The target was a DUF4123 domain-containing protein from Rhodanobacteraceae. Its site comprised two helical stretches and an adjoining loop, with polar side chains lying beside a hydrophobic patch.

Target sequence: MPPLMAPAPLAGSDIYERILTAPGGLVVLEDTDSEPLIEQFRTISRHNGQSVYLWEPEKGMGNLREAHAAIPGSQRLGNALRYIQQSIHFGIYLISPFPLPLSAMDSALLRQLARAPSGHVRRIVLLNAAPALISSFDDIAVRLSGLAPATQRPRLRDGRWLL

Starting minibinder, 78 residues: GISMKEFIIRSYELNKDILKEISSEELKEFMRDSLEQAYESNPSEEALEEMLELIEFFEEKGLEELAEAAREVYEKYR

Structure prediction before any mutation:
């Protein structure tokens, strides 16, 4: 019996493209190791000039390409979301996991940002969010996996599956 | 870039519809989170003066809960 191949991790460049082409402004990205992905996005950002921001609890929000200090006042998610709302800088905003619960204000703002736009790319990406958070945005978020589809089992030469 | 006062005023203007629908406690939390985080990231006498200006701004608009929360933050750091 041939083994069933487990899904393989997607390359960061493939995940990047899937985020950019997602049919919505809020993306939930699952099944990925955040630290290697962030480093791959840093490299991609430096190469192609597209801005990628990272928000982390207590550290705040910063541009991955430039390795500068976090935006002042952005250590709490609510302020980071308001910075995104006020920004003229389009790009990908990676949101590291954060403590629950999400305030009513922040939830409403995130929904508003998820419905935004238009021809210019802005994507808010929730990295490995808690299941409760994912469920609360099921109606609006685009869900992406960091894993490639599983490979199919080999067929017999006549097209039938092995038993 | 943008001053603390400008950031807070723009946050209020952009989110009026949300702010009208949340509780009194959540309004105070909005102001506390906005001001405390901004001040603690870049403390200065100018930032304290901007808090006083924000209190007057909210009082002039009849936004007493926001003004009260801003006063509480000002007293915390003055």
């Amino acid at each position: 019996m041939p083994p069933l191949m487990a899904p393989a991790p997607l390359a960061g460049s493939d995940i990047y493209e899937r985020i950019l082409t997602a049919p919505g402004g809020l993306v939930v990205l699952e099944d990925t190791d955040s630290e290697p992905l962030i480093e791959q996005f840093r490299t991609i950002s430096r190469h192609n000039g597209q801005s990628v921001y990272l928000w982390e609890p207590e550290k705040g929000m910063g541009n991955l390409r430039e390795a500068h200090a976090a935006i002042p006042g952005s250590q709490r998610l609510g302020n980071a979301l308001r910075y995104i709302q006020q920004s003229i800088h389009f790009g990908i905003y990676l949101i590291s996991p954060f403590p629950l619960p999400l305030s009513a204000m922040d939830s409403a703002l995130l929904r508003q940002l998820a419905r935004a736009p238009s021809g210019h790319v802005r994507r808010i990406v929730l990295l490995n969010a808690a299941p409760a958070l994912i469920s609360s945005f099921d109606d609006i978020a685009v869900r992406l996996s960091g894993l490639a589809p599983a490979t199919q089992r080999p067929r017999l030469r006549d097209g039938r599956w092995l038993l | 870039g943008i001053s603390m006062k400008e950031f807070i005023i723009r946050s209020y203007e952009l989110n009026k519809d949300i702010l009208k629908e949340i509780s009194s406690e959540e309004l105070k939390e909005f102001m506390r989170d906005s001001l405390e985080q901004a001040y603690e990231s870049n403390p200065s006498e100018e930032a304290l003066e901007e808090m006083l200006e924000l209190i007057e701004f909210f009082e002039e608009k009849g936004l007493e809960e926001l003004a009260e929360a801003a006063r509480e933050v000002y007293e915390k750091y003055r």

All structures and binding outcomes described here were computed, not measured.

The starting binder used two helices. On the first, Phe7 lay against the target's Arg82, Tyr83 and Gln86, while Ile18 covered its Met105 and Ala108. On the second, Phe30 rested on the target's Arg82 and Met105, and Gln37 and Ser41 reached the target loop running from Pro72 to Arg76.

The first step combined M31Q and Q37D on the second helix, and predicted affinity increased. Asp37 kept the hydrogen bonds that Gln37 had made to the target's Asn79 and Arg76 backbone, and added a salt bridge to Arg76, as did the binder's Glu36. Neither residue at position 31 touched the target steadily. Charge pairing was a plausible cause, although the edits were not tested apart. Both entered the current lead.

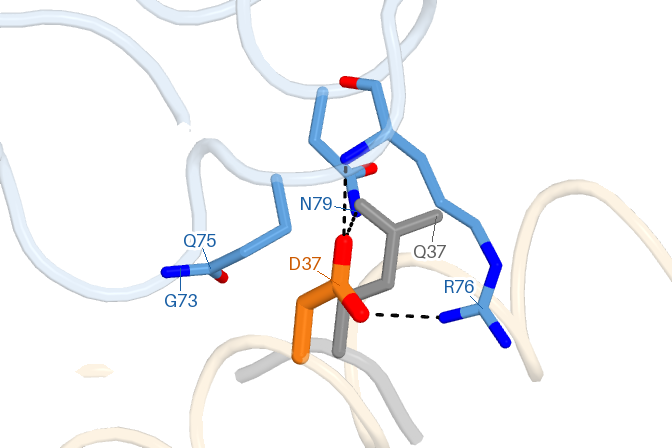
Q37D, with the old side chain in gray, the new one in orange, and the target's Gly73, Gln75, Arg76 and Asn79 in blue. In every panel, a dashed line is a polar contact in that particular model; some don't hold up in repeat predictions, and the text doesn't count them.

With F30W, on the same helix, predicted affinity stayed about level. Tryptophan retained the packing against the target's Arg82 and Met105, reached Leu109 and formed a hydrogen bond to Asp106. These added contacts brought no evident benefit, and Phe30 stayed.

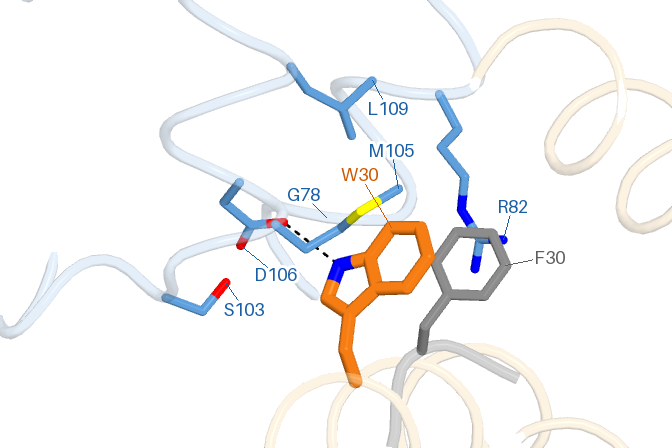
F30W among the target's Arg82, Met105, Asp106 and Leu109.

Next came N15G on the first helix, which increased predicted affinity. Asn15 had hydrogen-bonded to the target's Gln85 and rested on Met105, whereas glycine only grazed Gln85 and Gln112. Elsewhere, the binder's Ser11, Leu14 and Gln31 gained hydrogen bonds to the target's Gln86, Gln112 and Arg82, respectively. The binder's Leu19 left the target's Met105, Glu36 lost its salt bridge, and Asp37 lost its bond to the target's Asn79. Removing a side chain may have let the helices settle differently. Gly15 was carried forward.

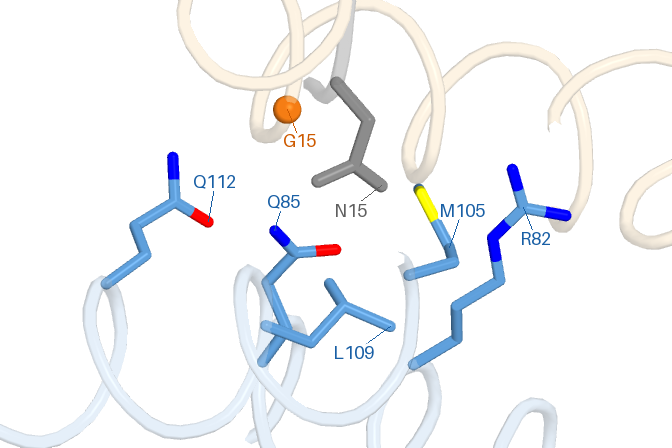
N15G near the target's Gln85, Met105 and Gln112.

Predicted affinity decreased sharply with D37E. Asp37 had formed a salt bridge with the target's Arg76, but the glutamate variant could not be placed reliably. Charge was unchanged, suggesting that the carboxylate's position mattered. Length alone was an incomplete explanation, since the starting design had accommodated glutamine. The edit was dropped.

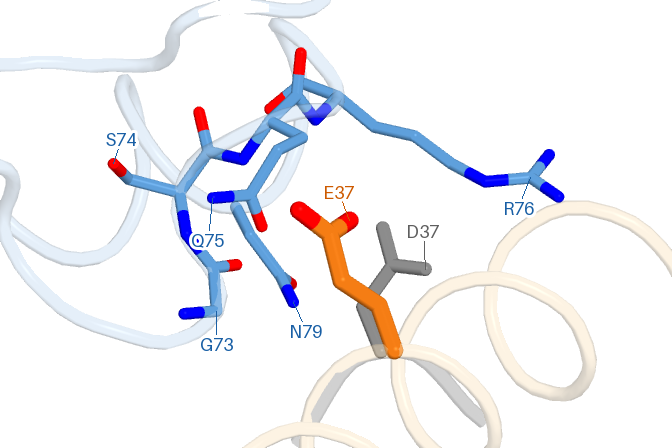
D37E laid onto the earlier pose, beside the target's Gly73, Arg76 and Asn79.

S41N, farther along the second helix, caused a large decrease in predicted affinity. Serine had sat against the target's Pro72, while asparagine found no lasting contact. A close approach to this loop may have required a small side chain, and the current lead kept Ser41.

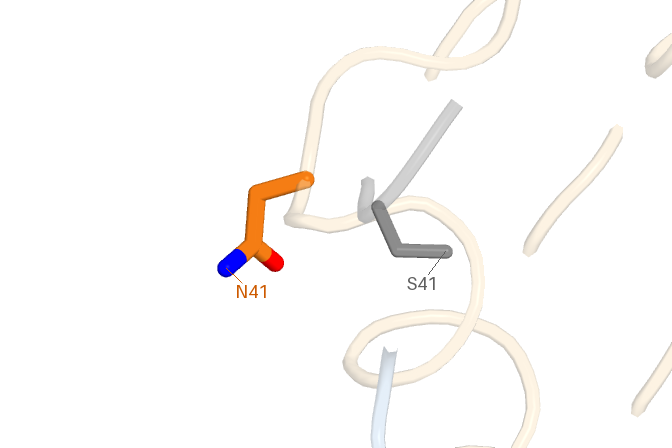
S41N, with the old binder laid onto the new pose and no target residue near enough to draw.

The following step paired L14Y on the first helix with D37S on the second, and predicted affinity increased. Tyr14 reproduced leucine's contacts, lying against the target's Gln85 and Gln86 with a backbone hydrogen bond to Gln112. Ser37 exchanged the salt bridge to the target's Arg76 for a hydrogen bond to the backbone of Gly73, a natural partner for a short hydroxyl side chain. This step alone could not apportion the gain. Both edits joined the current lead.

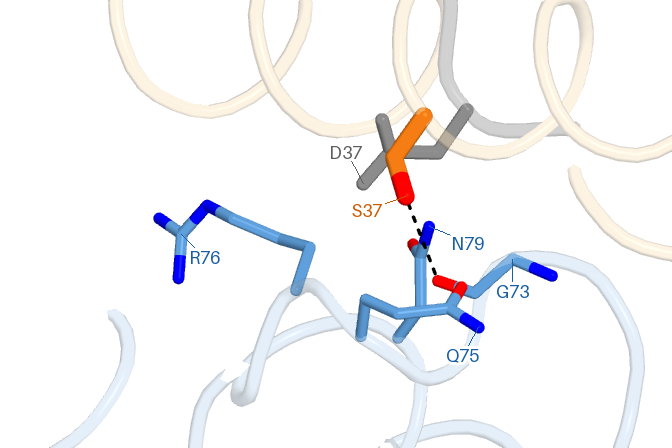
D37S beside the target's Gly73, Gln75, Arg76 and Asn79.

When S11T and Q31M were made together, predicted affinity decreased greatly. Ser11 had touched the target's Arg82 and hydrogen-bonded to Gln86, and Gln31 had hydrogen-bonded to Arg82. The variant had no dependable binding geometry. Threonine's extra methyl group might have crowded the interface, and methionine could not replace glutamine's amide, but neither cause was isolated. Both edits were discarded.

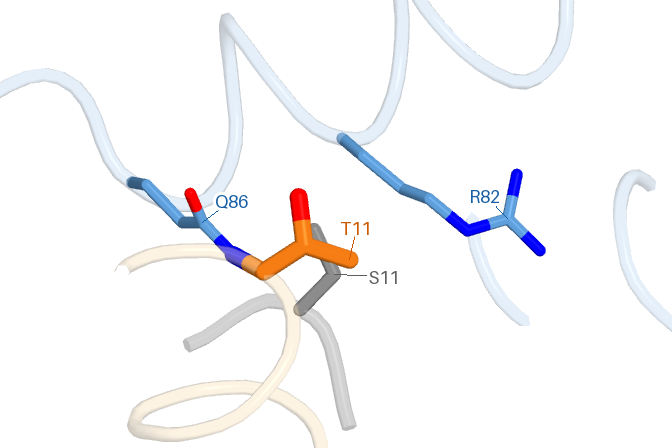
S11T with the target's Arg82 and Gln86.

S37D restored aspartate while leaving Tyr14 in place, and predicted affinity decreased. The salt bridge to the target's Arg76 returned at the expense of the hydrogen bond to Gly73. This comparison isolated position 37 and favored serine, which was retained. A short bond to the backbone may have been worth more here than a charge pair competing with water.

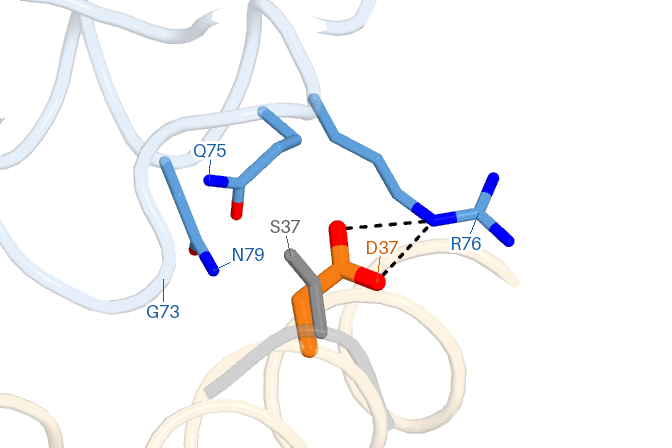
S37D near the target's Gly73, Arg76 and Asn79.

A steep decrease in predicted affinity followed Q31A. Alanine removed the amide that had bonded to the target's Arg82, and no reliable complex emerged. Although Gln31 had made no steady contact when introduced, it appeared to have become important once the interface shifted with N15G. It remained in the current lead.

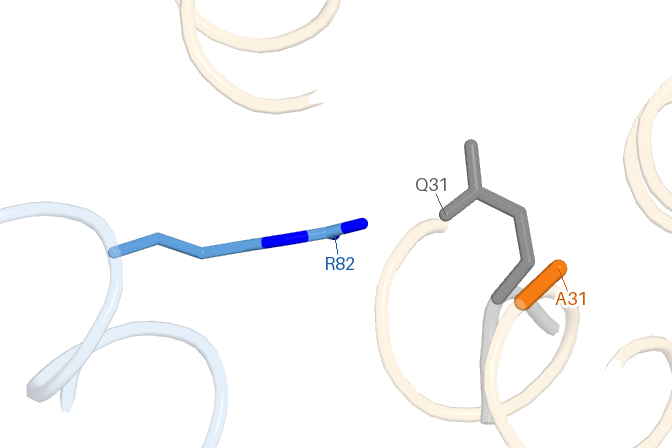
Q31A laid onto the earlier pose, with the target's Arg82.

The edit S34V, on the second helix, decreased predicted affinity markedly. Ser34 had hydrogen-bonded to the target's Asn79 and Arg82, whereas the valine variant's placement was uncertain. A branched, nonpolar side chain probably fitted poorly between these polar partners, and serine was kept.

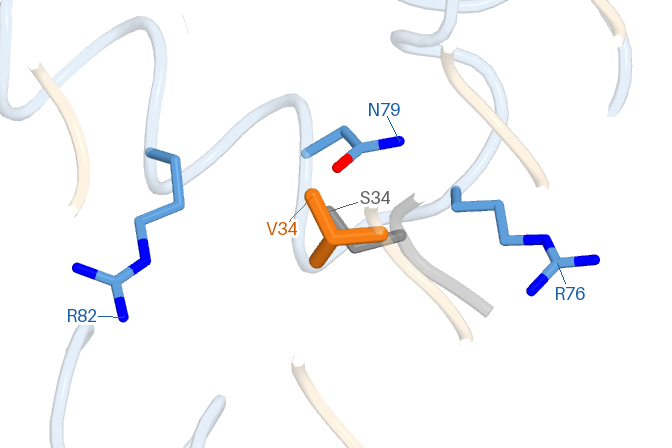
S34V among the target's Arg76, Asn79 and Arg82.

One helical turn along, A38L increased predicted affinity. Alanine had scarcely reached the target's Gly73 and Asn79, and leucine packed against both, apparently filling spare room. The binder's Ser34 lost its hydrogen bond to the target's Arg82 but still bonded to Asn79, suggesting that the arginine was its more dispensable partner. Leu38 was adopted.

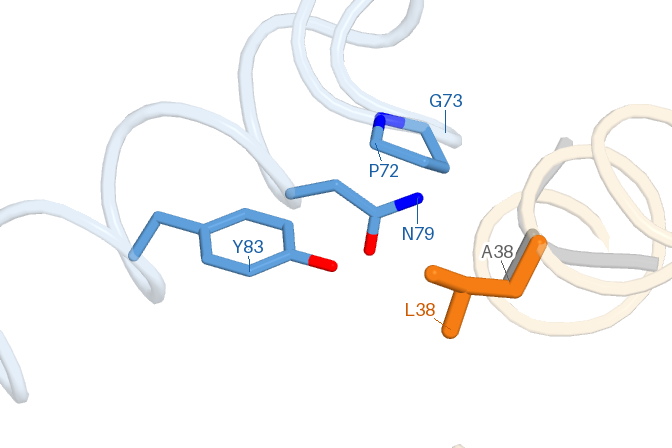
A38L beside the target's Pro72, Gly73, Asn79 and Tyr83.

Combining S34Y with S41Y produced a large decrease in predicted affinity. Ser34 had bonded to the target's Asn79, while Ser41 had met Pro72 and the backbone of Gly73. With tyrosines, the binder found no convincing position. Crowding would fit the earlier results at both serines, though the share of each edit was unknown. Neither was kept.

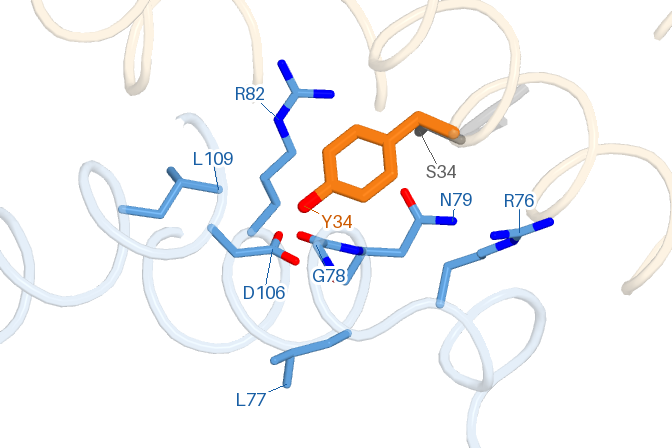
S34Y laid onto the earlier pose, near the target's Arg76, Asn79, Arg82 and Asp106.

With I18M and D33E together, predicted affinity decreased substantially. Ile18 had nestled against the target's Met105, Ala108, Leu109 and Gln112, and Asp33 against Arg76. Neither replacement held a stable contact, and the binder's Gln31 lost its bond to the target's Arg82. Longer, more flexible side chains may have disturbed the fit, but either edit could have been responsible. The current lead was unchanged.

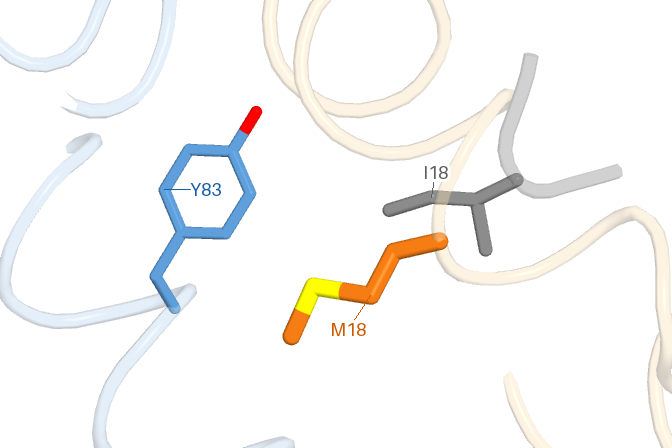
I18M with the target's Tyr83, the old binder laid onto the new pose.

Another step joined R10K to D33A, and predicted affinity decreased severely. Arg10 had leaned on the target's Gln86 and Asp33 on Arg76, but the variant could not be positioned with confidence. Lysine kept the charge without arginine's flat guanidinium group, and alanine removed an acid beside a target arginine. Either loss might have mattered, and both edits were set aside.

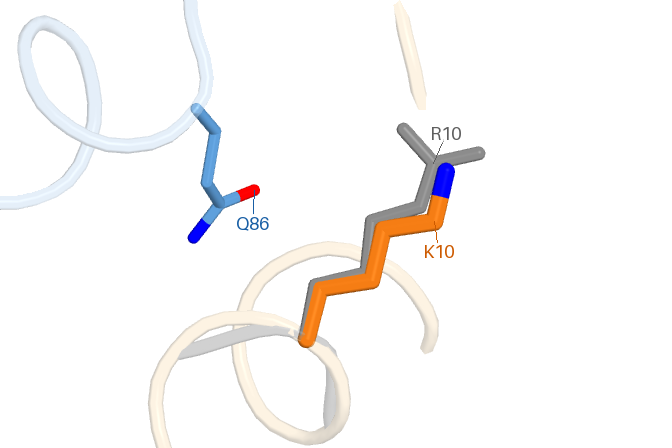
R10K laid onto the earlier pose, with the target's Gln86.

I8E, on the first helix, greatly decreased predicted affinity. Ile8 had only brushed the target's Arg82, so its contacts did not explain why the variant lacked a reliable placement. Introducing a charge may have disturbed the binder's own packing. Isoleucine was retained.

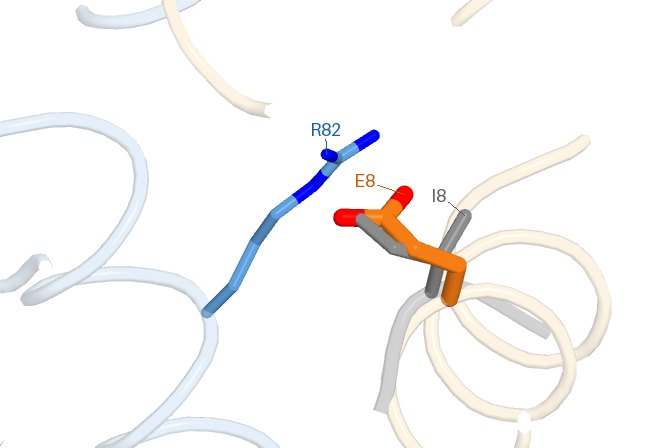
I8E laid onto the earlier pose, with the target's Arg82.

The best design overall was therefore the one obtained with A38L. It differed from the start by L14Y, N15G, M31Q, Q37S and A38L, and had a confidently modelled interface and far higher predicted affinity.

Final sequence: GISMKEFIIRSYEYGKDILKEISSEELKEFQRDSLESLYESNPSEEALEEMLELIEFFEEKGLEELAEAAREVYEKYR

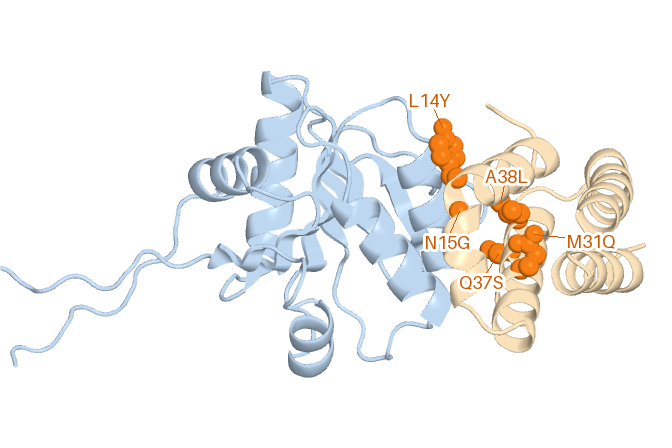
The final complex, with the target in pale blue, the binder in pale orange and side chains that differ from the start as orange spheres.

For this target, the predictions favored substantial packing residues interspersed with small ones. On the binder's first helix, aromatic Phe7 and Tyr14, with Arg10 and Ser11, covered the target's surface from Arg82 to Gln86, and glycine served better than asparagine at position 15. Hydrophobic Ile18, Ile22 and Phe30 gathered around the target's Met105, with no advantage from tryptophan at position 30. On the second helix, the preferred arrangement was an amide at 31 for the target's Arg82, serines at 34, 37 and 41 for its Asn79 and Gly73, and leucine at 38 to pack beside them.

The predictions argued against enlarging those serines, placing an acid at binder position 8 or in place of Ser37, and trimming Gln31 to alanine. Edits at binder positions 10, 11, 18 and 33 fared poorly but were tried only in pairs, which left their individual tolerances unresolved.